# Designing a minibinder against a bacterial SDR family oxidoreductase

The site on this bacterial SDR family oxidoreductase poses a mixed chemical problem. A strand with exposed backbone groups lies among helices bearing hydrophobic side chains, with charged and polar residues nearby. A binder has to cover the greasy surface while finding partners for the polar groups it buries.

Target sequence: MLTITDDDWTESFDVNVKGLFHIARATIPLFAKGGGSFVTIASNASKLPRMNMGAYSPSKAAATMVTKCLGLELASSKIRCNIVHPGSTKTNMLTQMHSHSGFYDELIVGSLDHFKTGIPLQKVADVRDIAGTVSFLLSDQAGHITMQELCVDGGATLGV

Starting design: SPPDLDPPDPVFVDEETGVYYFAIPLPGKPSPLVVPVLEDISLEDVRELFRETARQVEELAAQ

Co-folded model of the target and the binder:
Amino acid sequence: MLTITDDDWTESFDVNVKGLFHIARATIPLFAKGGGSFVTIASNASKLPRMNMGAYSPSKAAATMVTKCLGLELASSKIRCNIVHPGSTKTNMLTQMHSHSGFYDELIVGSLDHFKTGIPLQKVADVRDIAGTVSFLLSDQAGHITMQELCVDGGATLGV
Amino acid sequence: SPPDLDPPDPVFVDEETGVYYFAIPLPGKPSPLVVPVLEDISLEDVRELFRETARQVEELAAQ
């Protein structure tokens, strides 16, 4: 934290907080009178401190609160606003950045030196695992759920 | 200008910040469902997430 630049700090907040605000302002006014659903994909790093992430975790926590404030203000318009917090997820970007064998096993095991608990369900998430919770929160089956957060990380944050 | 929430490719970017988002239309609903993606992932990854989310939303709506 103390070694990051002002530019690093500003960039994290411009992406995660300003970017979210811009998207909400551009899209929510287009919702019809029947309401809608707005699901922010943030990170489980918003819920639990992590070593050497600089302003990332704080900016994700701020984005979470922005989404909850929107959920409160827009509830009378039948617009639900919820947050999904993924953990480590098998993406093309993650696979391209880490090509050595056993990288996913390292994520599952965790790291005592970095106070990472690993992944209790013993699996790095697939995109469909994230999509399952997002699709539920978008659907009418979640019609009484707003301003809520759900970690989809295989238990990596131990229920926080 | 407001985004067109019913395009052939409903994955969008906020040009100032580079943040991706997608919209999912539902049959019989005039408003799309909107998902900002704050993860630092590629456009290809966001498109995969969109396709799987849209498939599952449609599946839930058919129940």

The 63-residue starting design lays its third strand along target residues S37 to I41 and its helix against target residues V127 to S139. Below, residues belong to the binder unless labelled as the target's. All structures and outcomes are computed predictions, untested by experiment. Each round modifies the best design so far and is compared with it, and substitutions are carried forward only where stated.

1. The predicted verdict on P3N+D40Y+R55E is reduced binding. Position 3 makes no steady contact and position 40 only grazes target M93, before and after. R55E removes a like charge near target R128, but the glutamate forms no salt bridge. Nearby, Q56 loses its hydrogen bond to target S135 and E52 its contact with target A131, which may outweigh the relief.

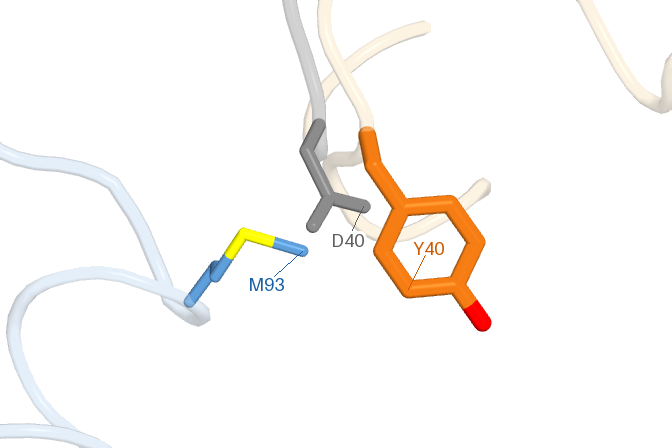
D40Y beside target M93, with the old side chain in gray, the new one in orange and target residues in blue. Here and below, any dashes link polar atoms that lie close in one sampled model; the discussion ignores those that don't recur across predictions.

2. In the presence of Y21D+K29I+L33F, predicted binding appears greatly diminished, and the model cannot place the binder with confidence. Y21 originally covers target I23 and T27, K29 forms a salt bridge with target D140, and L33 touches target L138. Putting a charge on a hydrophobic patch and removing a salt bridge are both plausible causes.

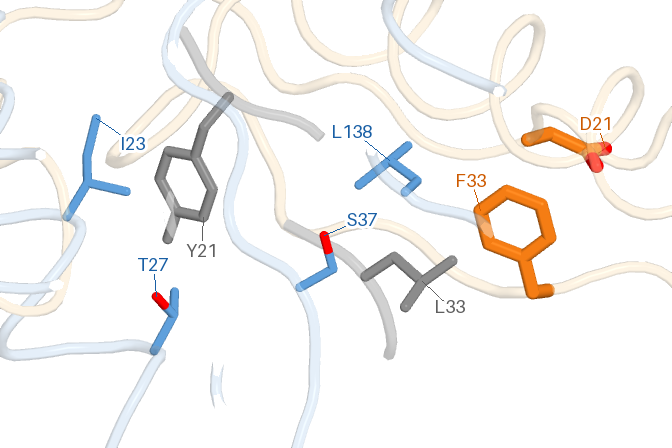
L33F and Y21D, laid onto the earlier design's pose, with target I23, T27, S37 and L138.

3. Introduced into this binder, S31I+V34M is a predicted setback. M34 keeps the valine's contacts with target T27, F31 and F38 and its backbone pairing. I31 still touches target F31 but has no hydroxyl to hydrogen-bond with the backbone of target G35, a possible source of the loss.

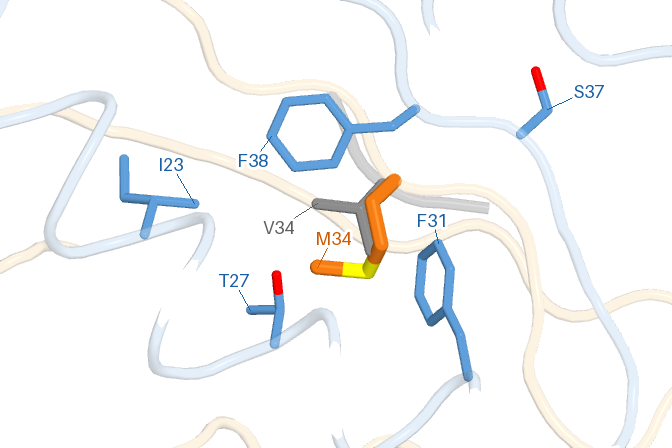
V34M with target I23, T27, F31, S37 and F38.

4. L33F+E39D+E48Y probably makes a worse binder in the model. F33 adds target S37 to its contact with target L138, and Y48 stays on target V127. D39 even gains a hydrogen bond to target Y56 and a salt bridge with target K60. These gains may be offset on the helix, where E52 and Q56 lose the same contacts as in round 1.

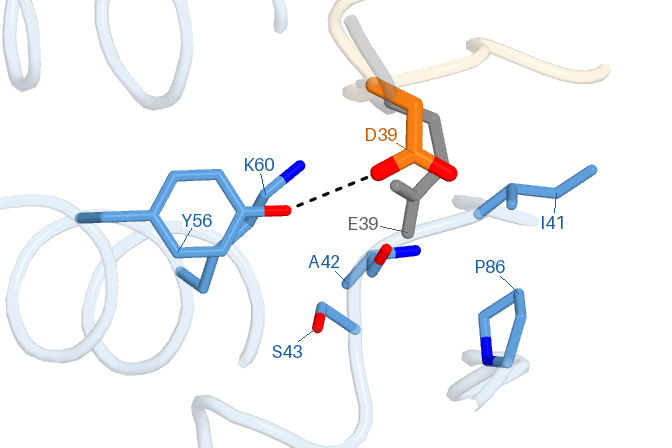
E39D with target I41, Y56, K60 and P86.

5. The prediction for S31K+P36K places it far below the best design so far. P36 nestles against target L20, I23 and F38 and pairs with the backbone of target I41. Lysine keeps only a packing contact with that isoleucine, suggesting that a long, charged chain suits this hydrophobic spot poorly. K31 also gives up the serine's hydrogen bond.

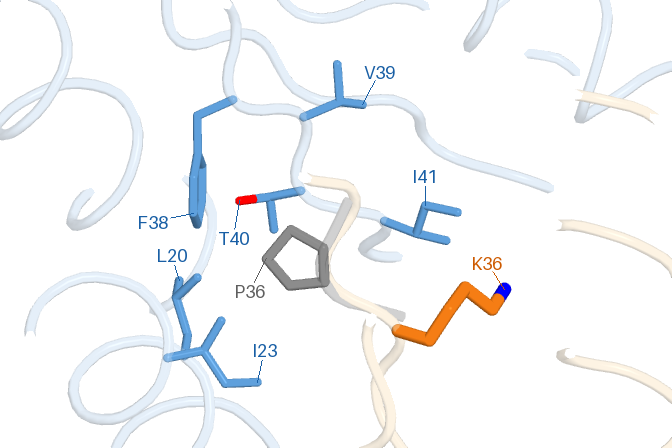
P36K with target L20, I23, F38 and I41.

6. For the S31I+L60Q variant, predicted affinity declines. I31 shifts from target F31 to target G35 and G36, again without the serine's hydrogen bond. Q60 gains a hydrogen bond to target S135 but loses the leucine's contact with target S139. The new polar bond seems too little to repay these losses.

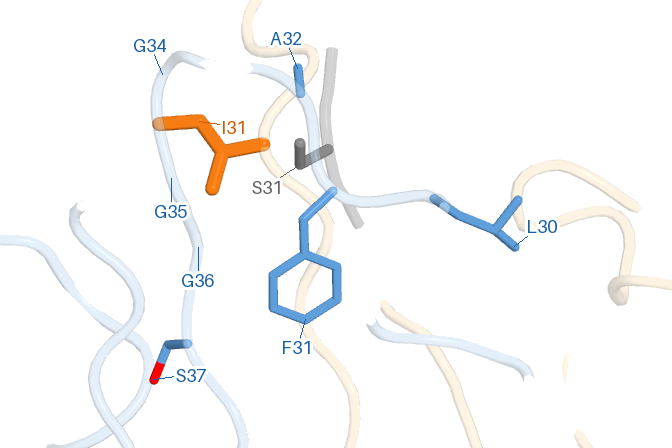
S31I with target F31, G35 and G36.

7. The computed verdict on V13R+D40N+D45E is essentially unchanged binding. Position 13 stays off the interface, and N40 skims target M93 as the aspartate did. The longer E45 trades a side-chain hydrogen bond with target N92 for one with target T91, keeping its bonds to the backbone of target N92 and M93. The exchange looks roughly even.

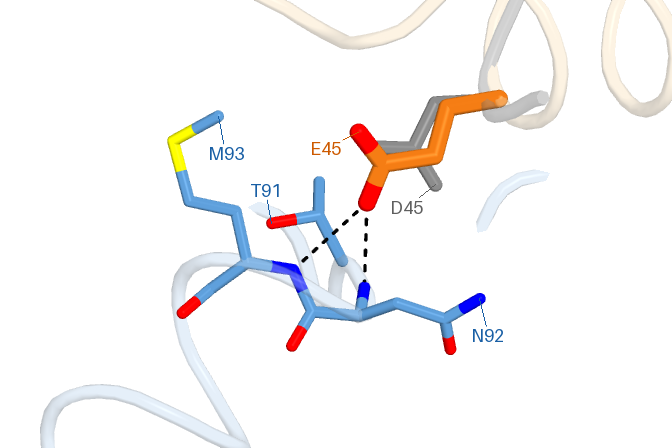
D45E with target T91, N92 and M93.

8. With P25L+D45E present, predicted binding appears enhanced, and both substitutions are carried forward. Position 25 has no steady target contact as either residue. E45 touches target T91 and bonds to the backbone of target N92, making fewer hydrogen bonds than the aspartate, while V57 gains contact with target S139. These contacts do not clearly explain the gain, though leucine might act indirectly through the binder's own fold.

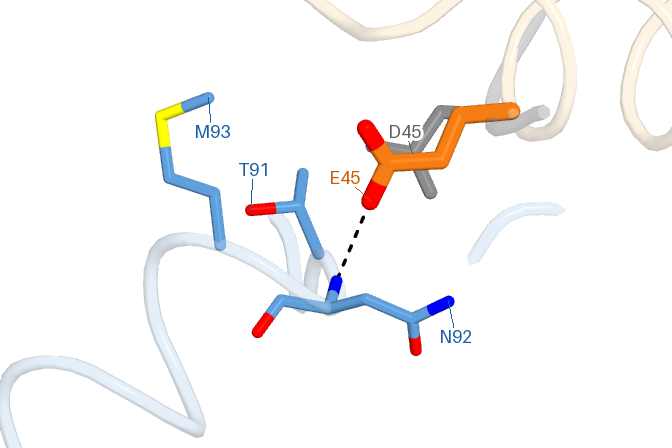
D45E beside target T91, N92 and M93.

9. Introduced into the updated binder, P2R+F22Y is a large predicted setback. Neither position touches the target steadily, before or after. Elsewhere, L38 loses its packing against target I41, V57 leaves target L138, and Q63 loses its hydrogen bond to target Q141. Any effect is presumably indirect.

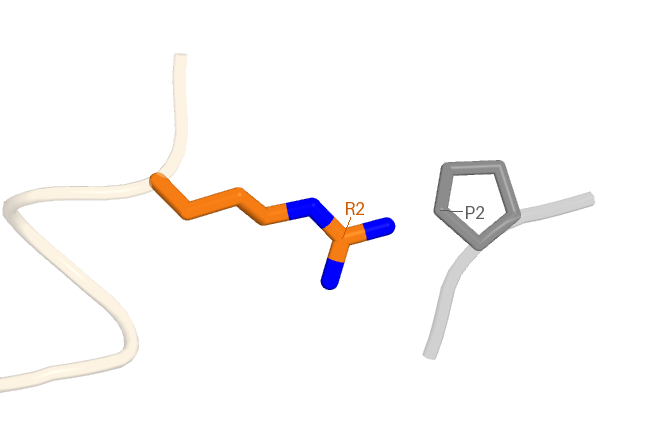
P2R, with the old binder laid onto the new pose and no target residue close enough to draw.

10. L38S+Q56L is modelled as probably a much worse binder. S38 makes hydrogen bonds to target N16 and K60 but gives up the leucine's packing on target T40 and I41, along with backbone pairing to the latter. L56 exchanges a hydrogen bond to target S135 for contact with target A131. New polar bonds appear to be a poor substitute for holding the end of the strand in place.

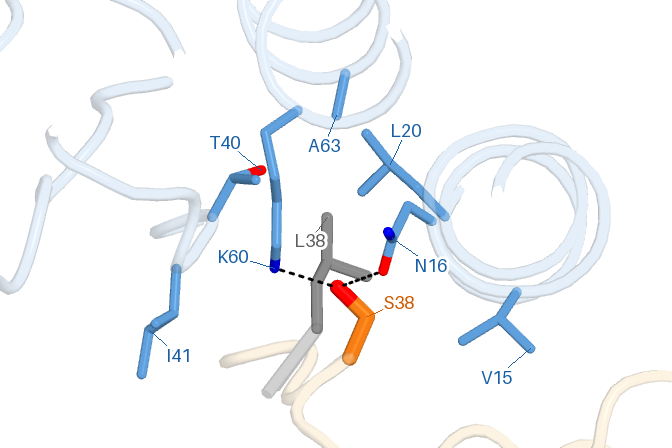
L38S with target N16, T40, I41 and K60.

11. D14E+L49R falls far below the best design so far in predicted binding, with no reliable bound arrangement. D14 had hydrogen-bonded to target H22, and L49 had rested among target V127, I130 and A131. Glutamate changes the reach of the first contact, but burying arginine's charge in the second seems the likelier problem.

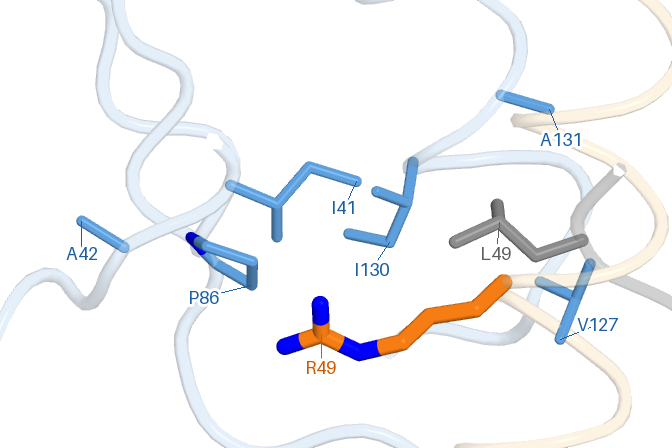
L49R, laid onto the earlier design's pose, with target V127, I130 and A131.

12. For L33I+V34Y+E48Y, computed affinity declines sharply. I33 retains target L138, and Y48 retains target V127. Y34, however, moves off target F31 and F38 toward target L30 and loses backbone pairing with target S37 and V39. Methionine preserved that pairing in round 3, so the rigid ring may be too bulky here.

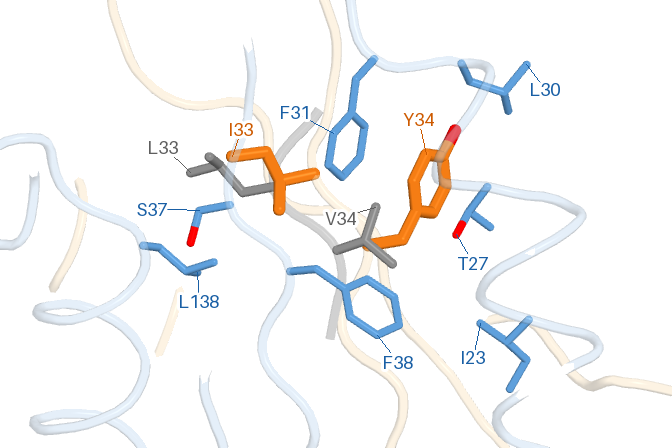
V34Y and L33I with target T27, L30, F31, F38 and L138.

13. The predicted verdict on S31K+L60N is weaker binding. K31 lies against target G34 and G35 without the serine's hydrogen bonds to the backbone of target A32 and G35. N60 makes only glancing contact where leucine covered target S135 and S139. Both the loop and the helix end seem less well seated.

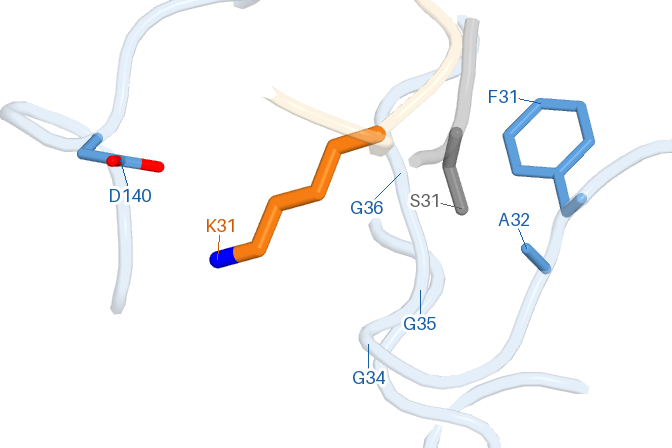
S31K with target F31, A32, G34 and G35.

14. In the presence of V19M+Y21M+L33I, modelled binding appears much diminished. M19 trades target V15 for target N16 and L20, M21 still covers target I23 and T27, and I33 stays on target L138. Elsewhere, V35 leaves target V134 and the L38 backbone loses its bond to target K60. The contacts explain little of so large a drop, although flexible methionines may support the sheet less well.

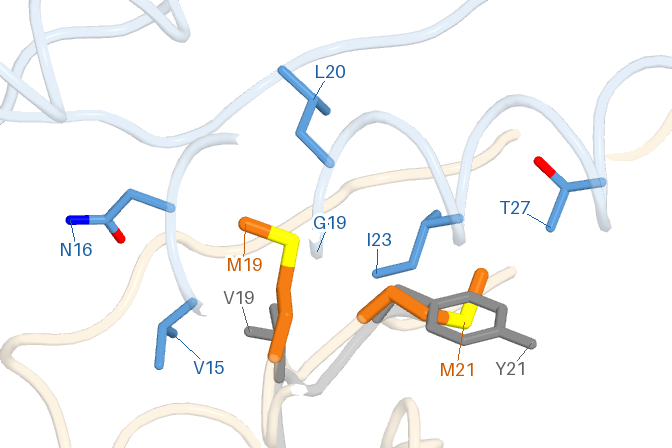
V19M and Y21M with target V15, N16, L20, I23 and T27.

15. T53N+V57E+L60F is a severe setback for predicted binding and leaves the binder's placement uncertain. The original residues form one face of the helix, covering target V134, S135, L138 and S139. A more polar group, a charge and a bulky ring together probably spoil that close fit.

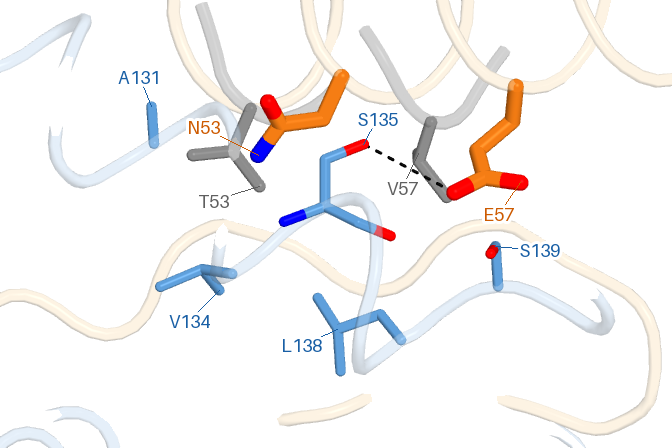
V57E and T53N with target V134, S135, L138 and S139.

16. E16M+V19L+E39M is probably a neutral change in the model. M16 keeps contact with target H22 but loses the salt bridge to target K18. L19 adds target L20 to the valine's contacts, and M39 settles against target I41, P86 and T89. Added hydrophobic contact may balance the lost charge pair.

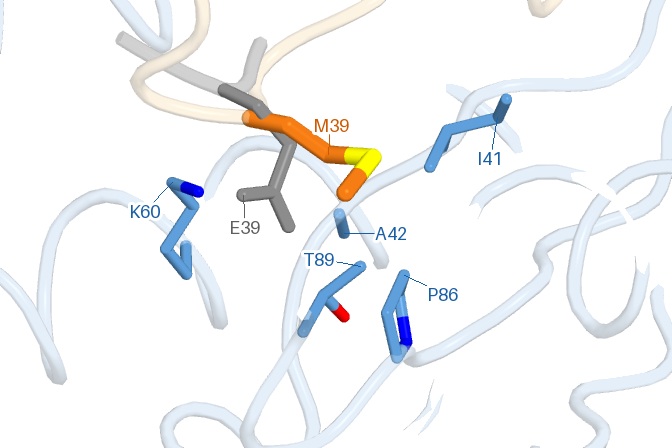
E39M with target I41, P86 and T89.

17. The prediction puts V35F+E39W+Q56K well below the best design so far. F35 loses the valine's contact with target L138, and neighboring P36 loses backbone pairing with target I41. W39 reaches target I41, P86, T89 and I130, while K56 touches target S135 without the glutamine's hydrogen bond. Two large rings may crowd the strand away from its partner.

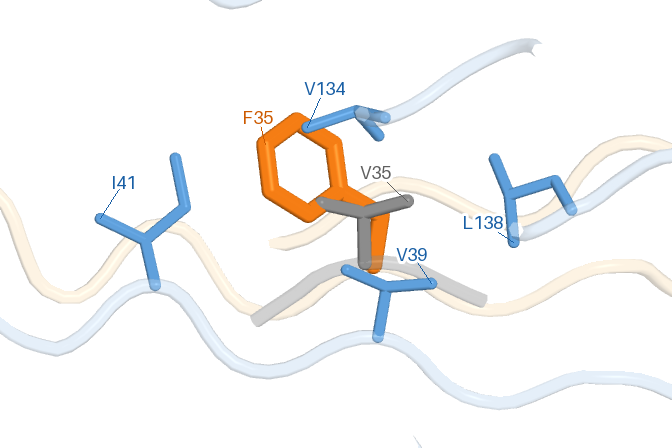
V35F with target V39, I41, V134 and L138.

18. For the P2R+F50R variant, predicted affinity holds steady. Neither position has a steady target contact before or after, which fits the result. P2R is therefore tolerated in this setting, casting suspicion on F22Y, or its pairing with P2R, in round 9.

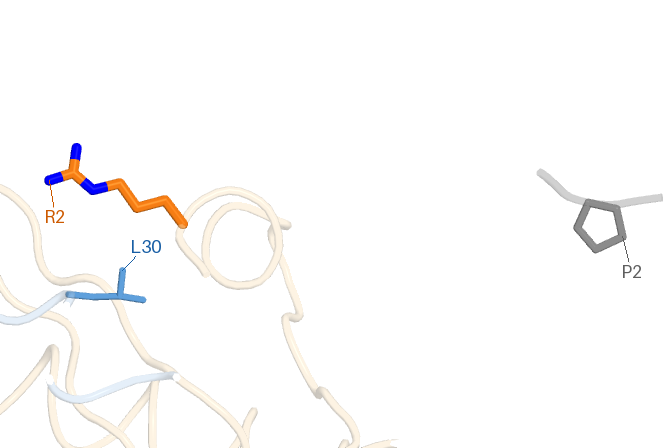
P2R near target L30, with the old binder laid onto the new pose.

19. The computed verdict on P2R+P7S+A23L is improved binding, and all three are carried forward. R2 now touches target P29, L23 brushes target T27, and S7 makes no steady contact. P3 settles onto target A26, T27 and L30, although V35 and L38 lose some packing. The N-terminal tail may help by extending the interface, but P3 also touches this patch in rounds 13 and 16 without a net gain, and no single substitution can be credited.

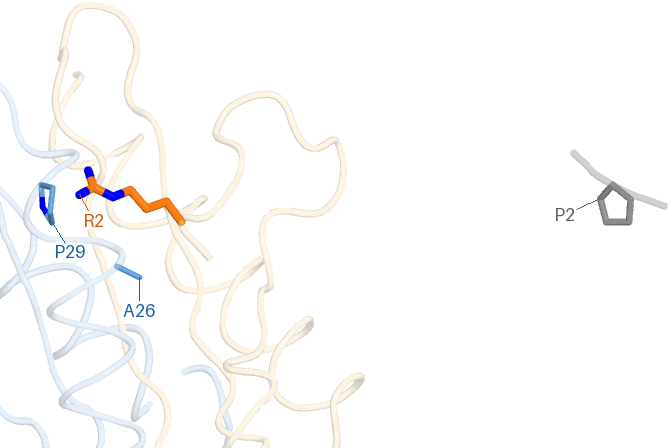
P2R with target A26 and P29, with the old binder laid onto the new pose.

The best design overall comes from round 19 and carries P2R+P7S+A23L+P25L+D45E. It is predicted to bind far better than the starting design, with a confidently modelled interface.

Final design: SRPDLDSPDPVFVDEETGVYYFLILLPGKPSPLVVPVLEDISLEEVRELFRETARQVEELAAQ

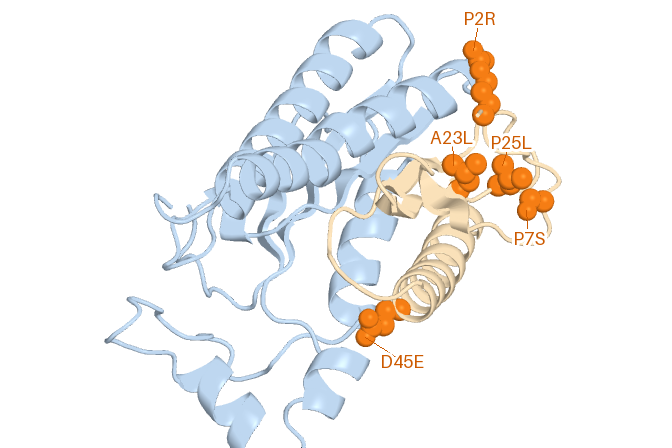
The final complex, with the target in pale blue, the binder in pale orange and side chains that differ from the start as orange spheres.

For this target, the predictions favor an intact strand pairing flanked by closely fitting hydrophobic residues. Because every round combines substitutions, the preferences at single positions are inferences. V34, P36 and L38 pair with the backbone of target S37, V39 and I41, and positions 33 to 38 suit compact nonpolar side chains. V19 and Y21 cover the target helix around I23. On the binder's helix, L49, T53, V57 and L60 need uncharged side chains of modest size against target V127 to S139.

Around this core, the predictions favor keeping serine at 31 for the target's loop backbone, D14 for target H22 and K29 for target D140. Both gains include substitutions at positions with little or no direct contact, so the tail and the binder's supporting residues also deserve attention. The changes to avoid are charges at 21, 36, 49 or 57, aromatic rings in the middle of the paired strand, and hydrogen bonds bought at the cost of packing or backbone pairing.